Substitutions in a minibinder against TcrX

The target was TcrX, a putative bacterial transcriptional regulatory protein.

Target sequence: MHDMSSVPPAAGVTSRRILVVDDSVDGAQAMALLLKYDGHDTRTAHNGCEAVAEARAFIPEVVFLDIGLPDKNGYEVARELRSDPSLRDVVLVALTGWGTDEDRRKSKEAGFDHHFVKPVDVDAVESMLRNLDRAPTPS

Starting binder: SEEYERALDKLYTRFQQIERVHERIARRKGDPELARIAAEIYVRAVKRFIAAYEGLPDLDPLDEEVRARVEELRAELAAAEQ

Predicted starting complex, target first:
């Protein structure tokens, strides 16, 4: 298939295709760069339409999705991704400004696997990604 | 006034996210090219944050923490551009 390089990723990090969706260009680029620095293959999108199109082209393993997108409700984007057979197993991570019980319930109903409140704890994000290596996402 | 506070909260939260990521990258010894790109993104984000903050229609004294942070960032930006 493919072999990434002559140098494998650092111990405890599996390289993954990750899409970061945030209407803040700076925010998306910063997060994608951090993840790229951790050894991942990253791309960005800045609205719901771009997110769906990029996801279909890139076939990410993980999508970080800011709920407050300008063109589509982020929950609607998540449902659209889940309905695509090529993306149904993607790990969807919701990023929100508030962590109310209602927000968490809406995220779960839309098909999100994880939920973080912004500003996101970088250690928590990296820990979540590390745990994907040890425990499969529930179906 | 609530709309102003929500806009300020959203703006500041967004910048804090970028700042956390930048600090994480800065603490790592790694690829110099990625470190350079991280610095460019951070400087751009600082400039956009300051401009957006100053574009808010009502600079209320209740946002003194944010104002103090903006002053710090202006000084950092001025030093970096010398």
């Amino acid at each position: 298939m493919h072999d990434m390089s002559s140098v494998p990723p650092a111990a405890g990090v599996t390289s993954r295709r990750i899409l970061v969706v945030d209407d803040s260009v700076d925010g998306a680029q910063a997060m994608a760069l951090l993840l790229k620095y951790d050894g991942h293959d990253t791309r960005t999108a800045h609205n719901g339409c771009e997110a769906v199109a990029e996801a279909r082209a890139f076939i990410p393993e993980v999508v970080f999705l800011d709920i407050g997108l300008p063109d589509k409700n982020g929950y609607e984007v998540a449902r659209e991704l889940r309905s695509d057979p090529s993306l149904r197993d993607v790990v969807l991570v919701a990023l929100t400004g508030w962590g109310t019980d209602e927000d968490r319930r809406k995220s779960k109903e839309a098909g999100f696997d994880h939920h973080f409140v912004k500003p996101v704890d970088v250690d928590a994000v990296e820990s979540m990604l590390r745990n994907l290596d040890r425990a499969p996402t529930p179906s | 006034s609530e709309e102003y506070e929500r806009a300020l909260d959203k703006l500041y939260t967004r910048f804090q996210q970028i700042e956390r990521v930048h600090e994480r990258i800065a603490r790592r010894k790694g690829d110099p090219e990625l470190a350079r790109i991280a610095a460019e993104i951070y400087v751009r984000a600082v400039k956009r944050f300051i401009a957006a903050y100053e574009g808010l229609p009502d600079l209320d004294p209740l946002d003194e923490e944010v104002r103090a942070r903006v002053e710090e960032l202006r000084a950092e930006l001025a030093a970096a551009e010398q």

All structures and binding effects here were computed, not measured, and would need checking in the lab.

Grafting p.Arg28Gln/p.Leu34Lys/p.Arg48Asn onto the starting binder greatly loosened its predicted grip. Binder Arg28 had formed salt bridges with target Asp38 and Glu126, whereas Gln28 only hydrogen-bonded to target Tyr37. Binder Lys34 lost contact with target Leu33, and Asn48 traded a salt bridge to target Asp26 for a hydrogen bond to Ser24. The binder also shifted, and its Gln17 let go of the backbone of target Val120. That wider disturbance may explain the loss, and the starting binder remained the parent sequence.

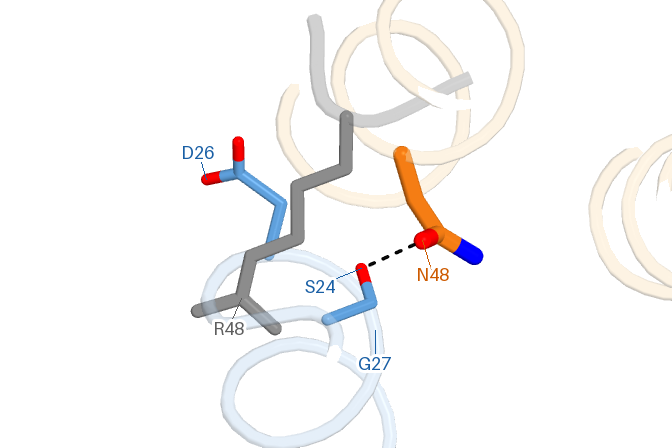
Close-up of p.Arg48Asn with the old binder laid onto the new pose, showing the old side chain in gray, the new one in orange and target Ser24, Asp26 and Gly27 in blue. The close-ups each come from a single predicted structure, whose polar contacts are dashed; the description keeps to bonds found in a majority of the models.

Variant p.Arg14Asp/p.Val21Ile/p.Ile37Glu versus the parent sequence: stronger, by prediction. Binder Arg14 had paired with target Asp23. Asp14 paired with target Lys118 instead, despite lying near the target's Asp22 and Asp66, while binder Lys10 picked up salt bridges to target Asp23 and Asp66 but also came close to Lys118. Binder Ile21 brought an extra carbon to the same hydrophobic target patch of Ala30, Met31 and Leu34, and Glu37 still touched target Leu33. Better charge pairing or fuller packing could have been responsible. All three substitutions were carried forward.

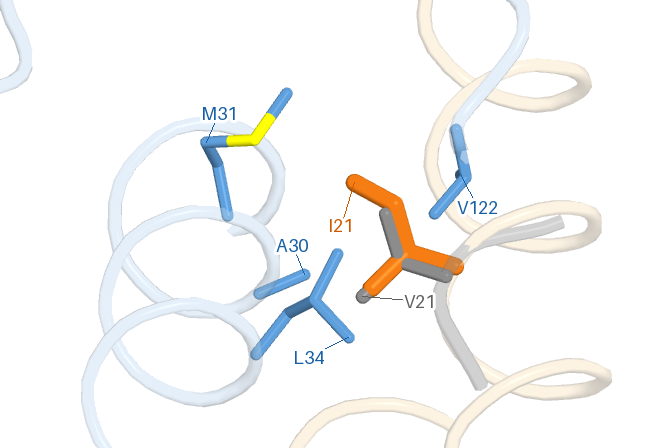
The p.Val21Ile substitution beside target Ala30, Met31, Leu34 and Val122.

In the model, p.Arg20Val/p.Arg28His/p.Leu34Ser likely left complex formation unaffected. Binder Val20 could not make arginine's hydrogen bonds to the backbone of target Pro119 and Val120. His28 stayed against target Tyr37 without the old salt bridges, and binder Ser34 only grazed the target. The contacts did not explain why these losses cost so little. The parent sequence was kept.

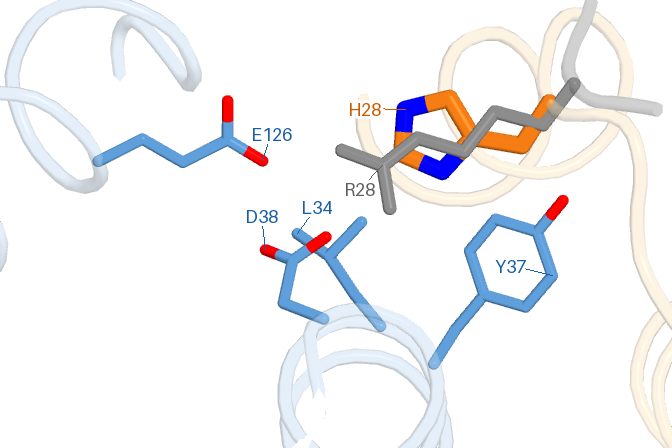
The p.Arg28His substitution with target Tyr37, Asp38 and Glu126.

The binder with p.Ala35Trp/p.Ala45Lys was a far weaker predicted hit than the parent sequence. Binder position 35 had no lasting target contact before or after, and Lys45 lay against target Asp26 as alanine had, without gaining a salt bridge. The contacts offered no clear cause, though either larger side chain might have crowded its surroundings. Both were dropped.

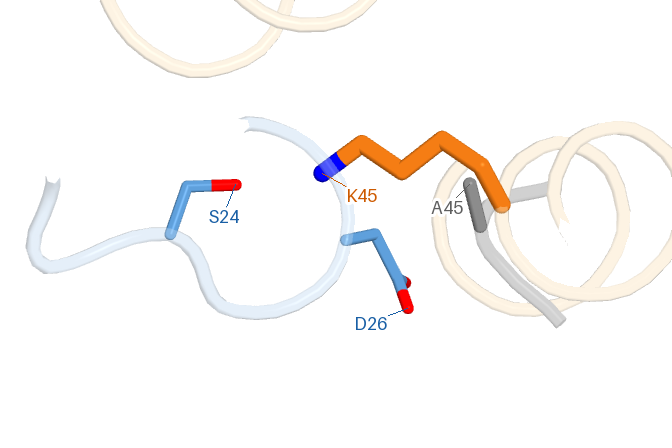
The p.Ala45Lys substitution near target Ser24 and Asp26.

Adding p.Lys10Glu/p.Arg24Lys/p.Ala45Phe to the parent sequence sharply loosened its modelled grip. Reversing the charge at binder position 10 removed the salt bridges to target Asp23 and Asp66. Binder Lys24 preserved arginine's pairing with target Asp123 and Glu126, while Phe45 sat against target Asp26 and binder Arg48 no longer packed there. The lost charge pairing and the bulky ring were both plausible causes. Nothing was retained.

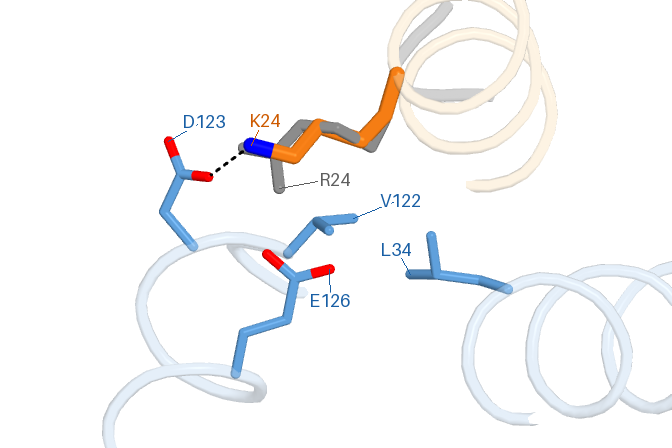
The p.Arg24Lys substitution among target Leu34, Val122, Asp123 and Glu126.

Variant p.Gln17Asn/p.Leu34Ala against the parent sequence: stronger in the prediction. The shorter Asn17 gave up packing against target Val120 but kept the hydrogen bond to its backbone, along with contact to Lys118 and Pro119. Binder Ala34 still touched target Tyr37, which gained a contact from binder Asp31, a hydrogen bond from Glu37 and another, to its backbone, from Arg28. The smaller residue may have let these neighbors settle around the tyrosine, although neither substitution was tested alone. The salt bridges from binder Lys10 to target Asp66 and from binder Arg28 to target Glu126 were lost. This variant became the parent sequence.

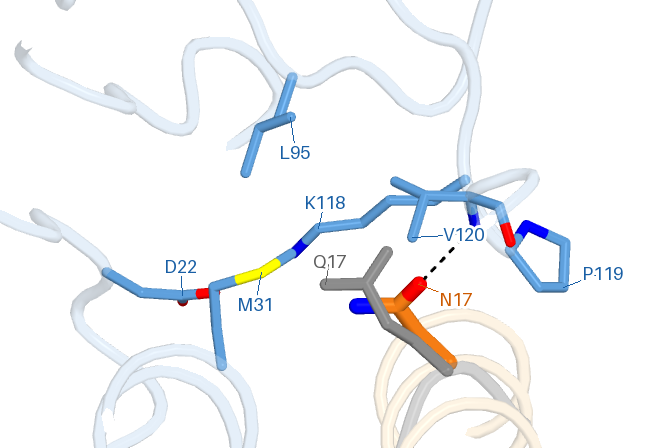
The p.Gln17Asn substitution beside target Lys118, Pro119 and Val120.

By prediction, p.Asp31Asn/p.Arg48His likely made no real difference to complex formation. Binder Asn31 rested on target Tyr37 as aspartate had, and His48 replaced the salt bridge to target Asp26 with a hydrogen bond. A polar contact with that carboxylate seemed to be enough. Neither substitution was adopted.

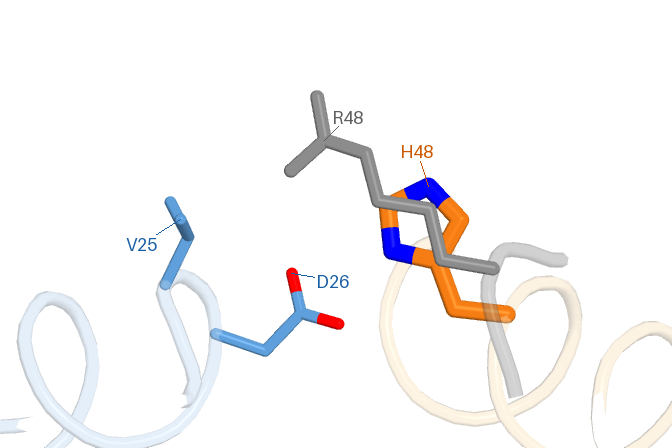
The p.Arg48His substitution next to target Val25 and Asp26.

The binder with p.Arg28Lys/p.Asp31Asn was computed to be a comparable hit to the parent sequence. Lys28 gave up arginine's packing and backbone hydrogen bond with target Tyr37, but kept the salt bridge to target Asp38 and added one to Glu126, perhaps an even trade. Binder Asn31 stayed on target Tyr37. The parent sequence stood.

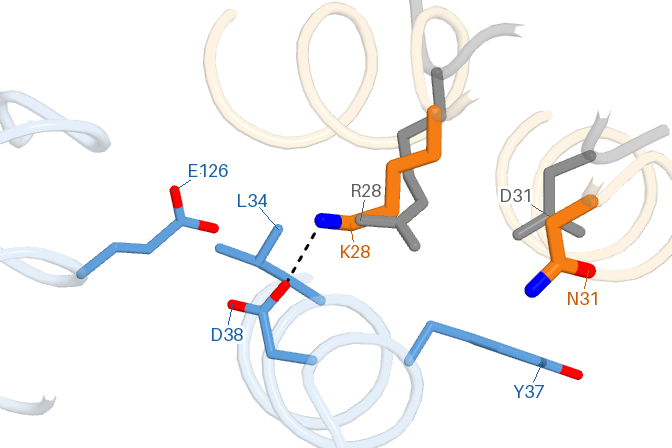
The p.Arg28Lys/p.Asp31Asn substitutions with target Tyr37, Asp38 and Glu126.

Grafting p.Tyr12Leu/p.Ile18Val onto the parent sequence left its predicted grip about the same. Neither residue at binder position 12 held a stable target contact. The smaller Val18 still reached target Asp26 but not Gly27, and binder Ile21 gained contact with target Val120. The Gly27 contact appeared dispensable, and the variant was set aside.

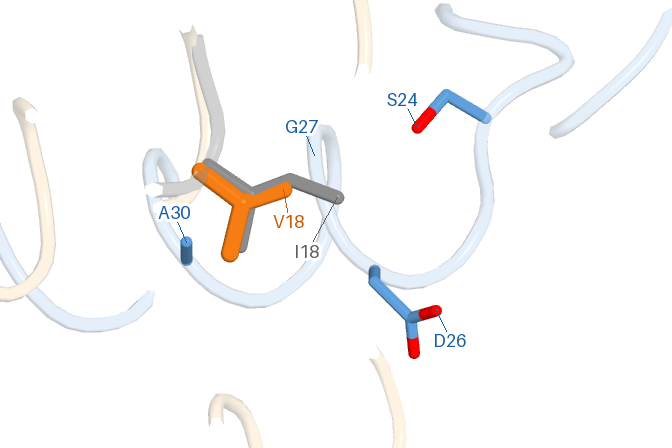
The p.Ile18Val substitution near target Asp26 and Gly27.

Variant p.Ile18Val/p.Asp31Asn versus the parent sequence: equivalent, as modelled. Binder Val18 again lost target Gly27, and Asn31 kept target Tyr37. Binder Ile21 and Ile41 gained contacts with target Val120 and Asp26, respectively, with no evident net benefit. These conservative substitutions were not carried forward.

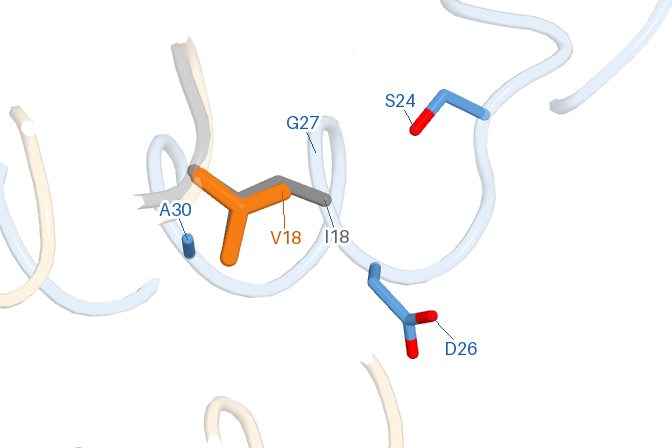
The p.Ile18Val substitution with target Ser24, Asp26, Gly27 and Ala30.

According to the model, p.Ile18Met/p.Ala34Met likely left complex formation much as it was. Binder Met18 covered target Asp26 and Gly27 as isoleucine had, and Met34 stayed on target Tyr37. Packing was lost between binder Glu37 and target Tyr37, and between binder Arg48 and target Asp26. Methionine's flexibility probably helped it fit at both sites, but the parent sequence stayed.

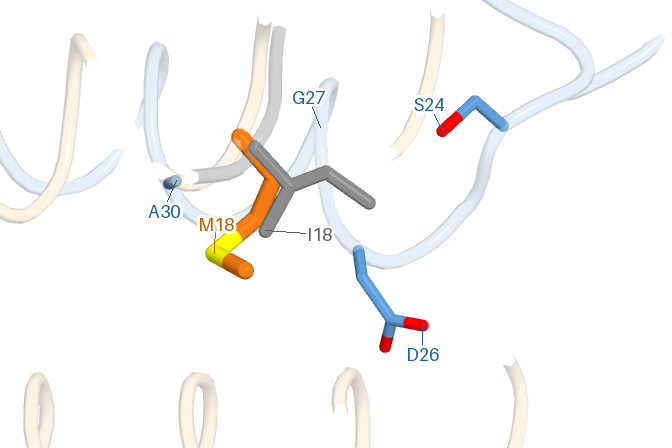
The p.Ile18Met substitution beside target Asp26 and Gly27.

The binder with p.Lys10Met/p.Arg44Gln was a weaker predicted hit than the parent sequence. Uncharged Met10 could not replace lysine's salt bridge to target Asp23. The shorter Gln44 lost the hydrogen bond to target Gln29 and only brushed Asp26. Each substitution took a positive charge away from an acidic part of the target, so either might have contributed. Both were discarded.

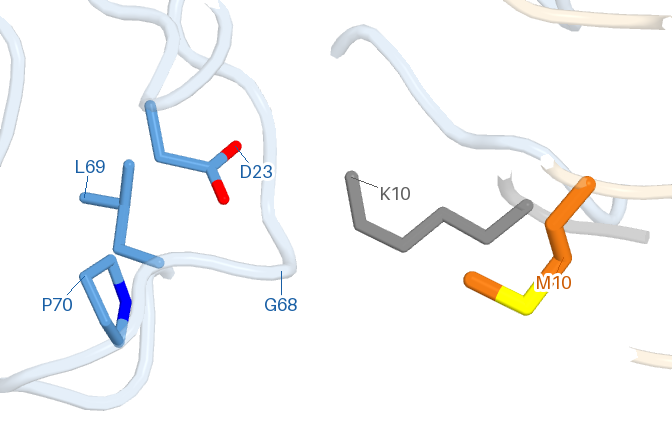
The p.Lys10Met substitution with target Asp23, Gly68, Leu69 and Pro70.

Putting p.Arg24Leu/p.Ile25Phe/p.Arg44Lys into the parent sequence greatly loosened its computed grip. Binder Leu24 still touched target Val122 but lost target Leu34 and the salt bridges to Asp123 and Glu126. Binder Phe25 extended to target Tyr37, while binder Arg28 lost its hold on that tyrosine, and Lys44 missed the hydrogen bond to target Gln29. Taking the partner away from the target's acidic pair was a reasonable suspect, though not an isolated one. The variant was dropped.

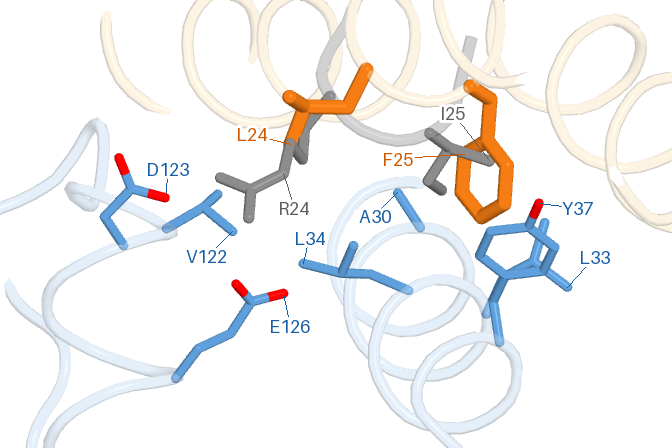
The p.Arg24Leu/p.Ile25Phe substitutions among target Leu33, Leu34, Tyr37, Val122, Asp123 and Glu126.

Variant p.Thr13Ile/p.Ile25Val/p.Ala38Ile against the parent sequence: equivalent in predicted binding. Binder Ile13 lay against target Lys118 as threonine had. Val25 kept target Leu34 but lost Leu33, while binder Ile38 reached target Ala30 and Leu33, where alanine had made only a glancing contact with the leucine. Hydrophobic packing seemed to have moved from one binder helix to the other. The parent sequence was retained.

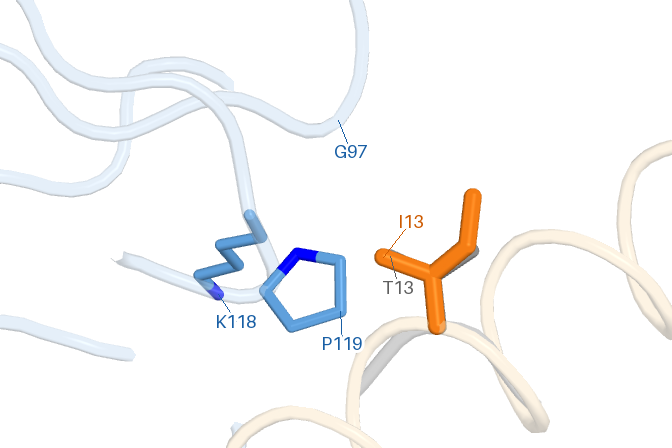
The p.Thr13Ile substitution near target Gly97, Lys118 and Pro119.

In the prediction, p.Ile18Val/p.Ala52Gly likely left complex formation unaffected. Binder Val18 once more kept target Asp26 and lost Gly27, with binder Ile21 reaching target Val120 and Ile41 reaching target Asp26. Binder position 52 had no persistent target contact as alanine or glycine. Neither substitution was kept.

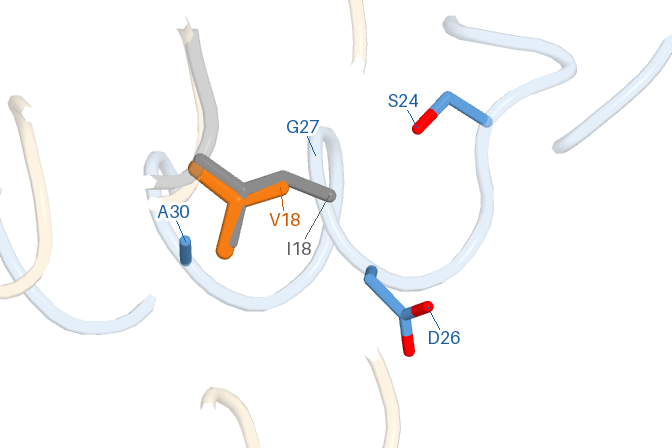
The p.Ile18Val substitution alongside target Asp26, Gly27 and Ala30.

The binder with p.Asn17Ala/p.Glu33Gln/p.Ala45Arg was a much weaker hit than the parent sequence, as computed. It could not be placed reliably on the target, so its contacts were unknown. In the parent sequence, Asn17 had hydrogen-bonded to the backbone of target Val120, Glu33 had skimmed target Tyr37, and Ala45 had sat against target Asp26. Losing the amide at position 17 or adding bulk at 45 could have been the cause. The variant was rejected.

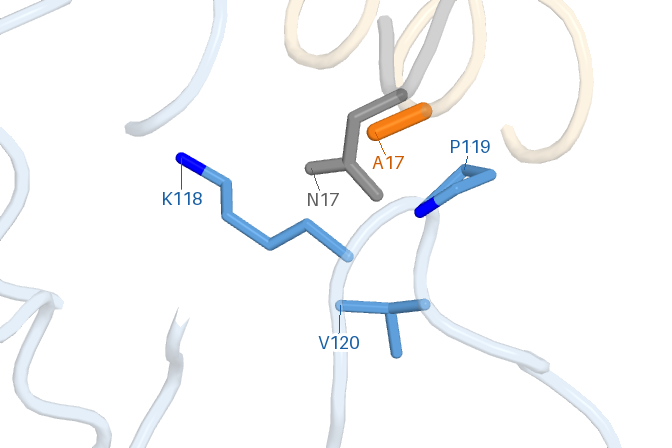
The p.Asn17Ala substitution with target Lys118, Pro119 and Val120.

Grafting p.Lys10Met/p.Arg24Ile/p.Ala34Ile onto the parent sequence loosened its predicted grip. Binder Met10 lost the salt bridge to target Asp23 and only grazed Trp98, and Ile24 kept target Val122 but lost Leu34, Asp123 and Glu126. Binder Ile34 added contact with target Leu33. Binder Arg28 regained target Glu126 while losing its hydrogen bond to the Tyr37 backbone. These gains apparently did not make up for the missing charges, and the parent sequence stayed.

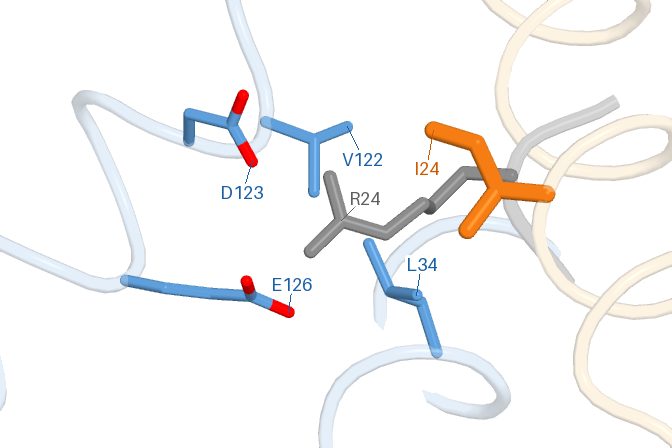
The p.Arg24Ile substitution beside target Leu34, Val122, Asp123 and Glu126.

The best design overall carried p.Arg14Asp/p.Gln17Asn/p.Val21Ile/p.Leu34Ala/p.Ile37Glu. It was predicted to bind better than the starting binder, and its interface was modelled with confidence.

Final binder: SEEYERALDKLYTDFQNIERIHERIARRKGDPEAAREAAEIYVRAVKRFIAAYEGLPDLDPLDEEVRARVEELRAELAAAEQ

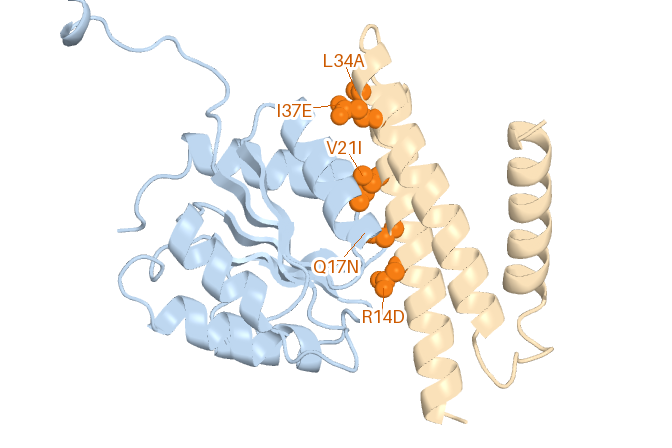
The whole final complex, with the target in pale blue, the binder in pale orange and the side chains that differ from the start as orange spheres.

Taken together, the predictions favored a hydrophobic center flanked by charge pairs. Binder Ile21, Ile25 and Ile41 supplied aliphatic side chains to the target helix bearing Ala30, Met31, Leu33 and Leu34. At one end, binder Lys10 and Asp14 paired with target Asp23 and Lys118, and at the other, binder Arg24 paired with target Asp123 and Glu126. An amide at binder position 17 held the backbone of target Val120, and the long Arg44 reached target Gln29. Around target Tyr37, the favored arrangement was a small binder residue at 34 with polar neighbors at 28, 31 and 37, although methionine at 34 was tolerated. So were valine or methionine at binder position 18, lysine or histidine at 28, and histidine at 48.

The predictions disfavored every variant that removed the positive charge at binder position 10 or 24, replaced Arg44, or put a large residue in place of Ala45. The variant without an amide at 17 also fared badly. Those substitutions always came with others, so the individual effects remained inferences, but the pattern favored keeping basic side chains opposite the target's acidic patches, a hydrogen-bonding amide at 17 and a small residue at 45.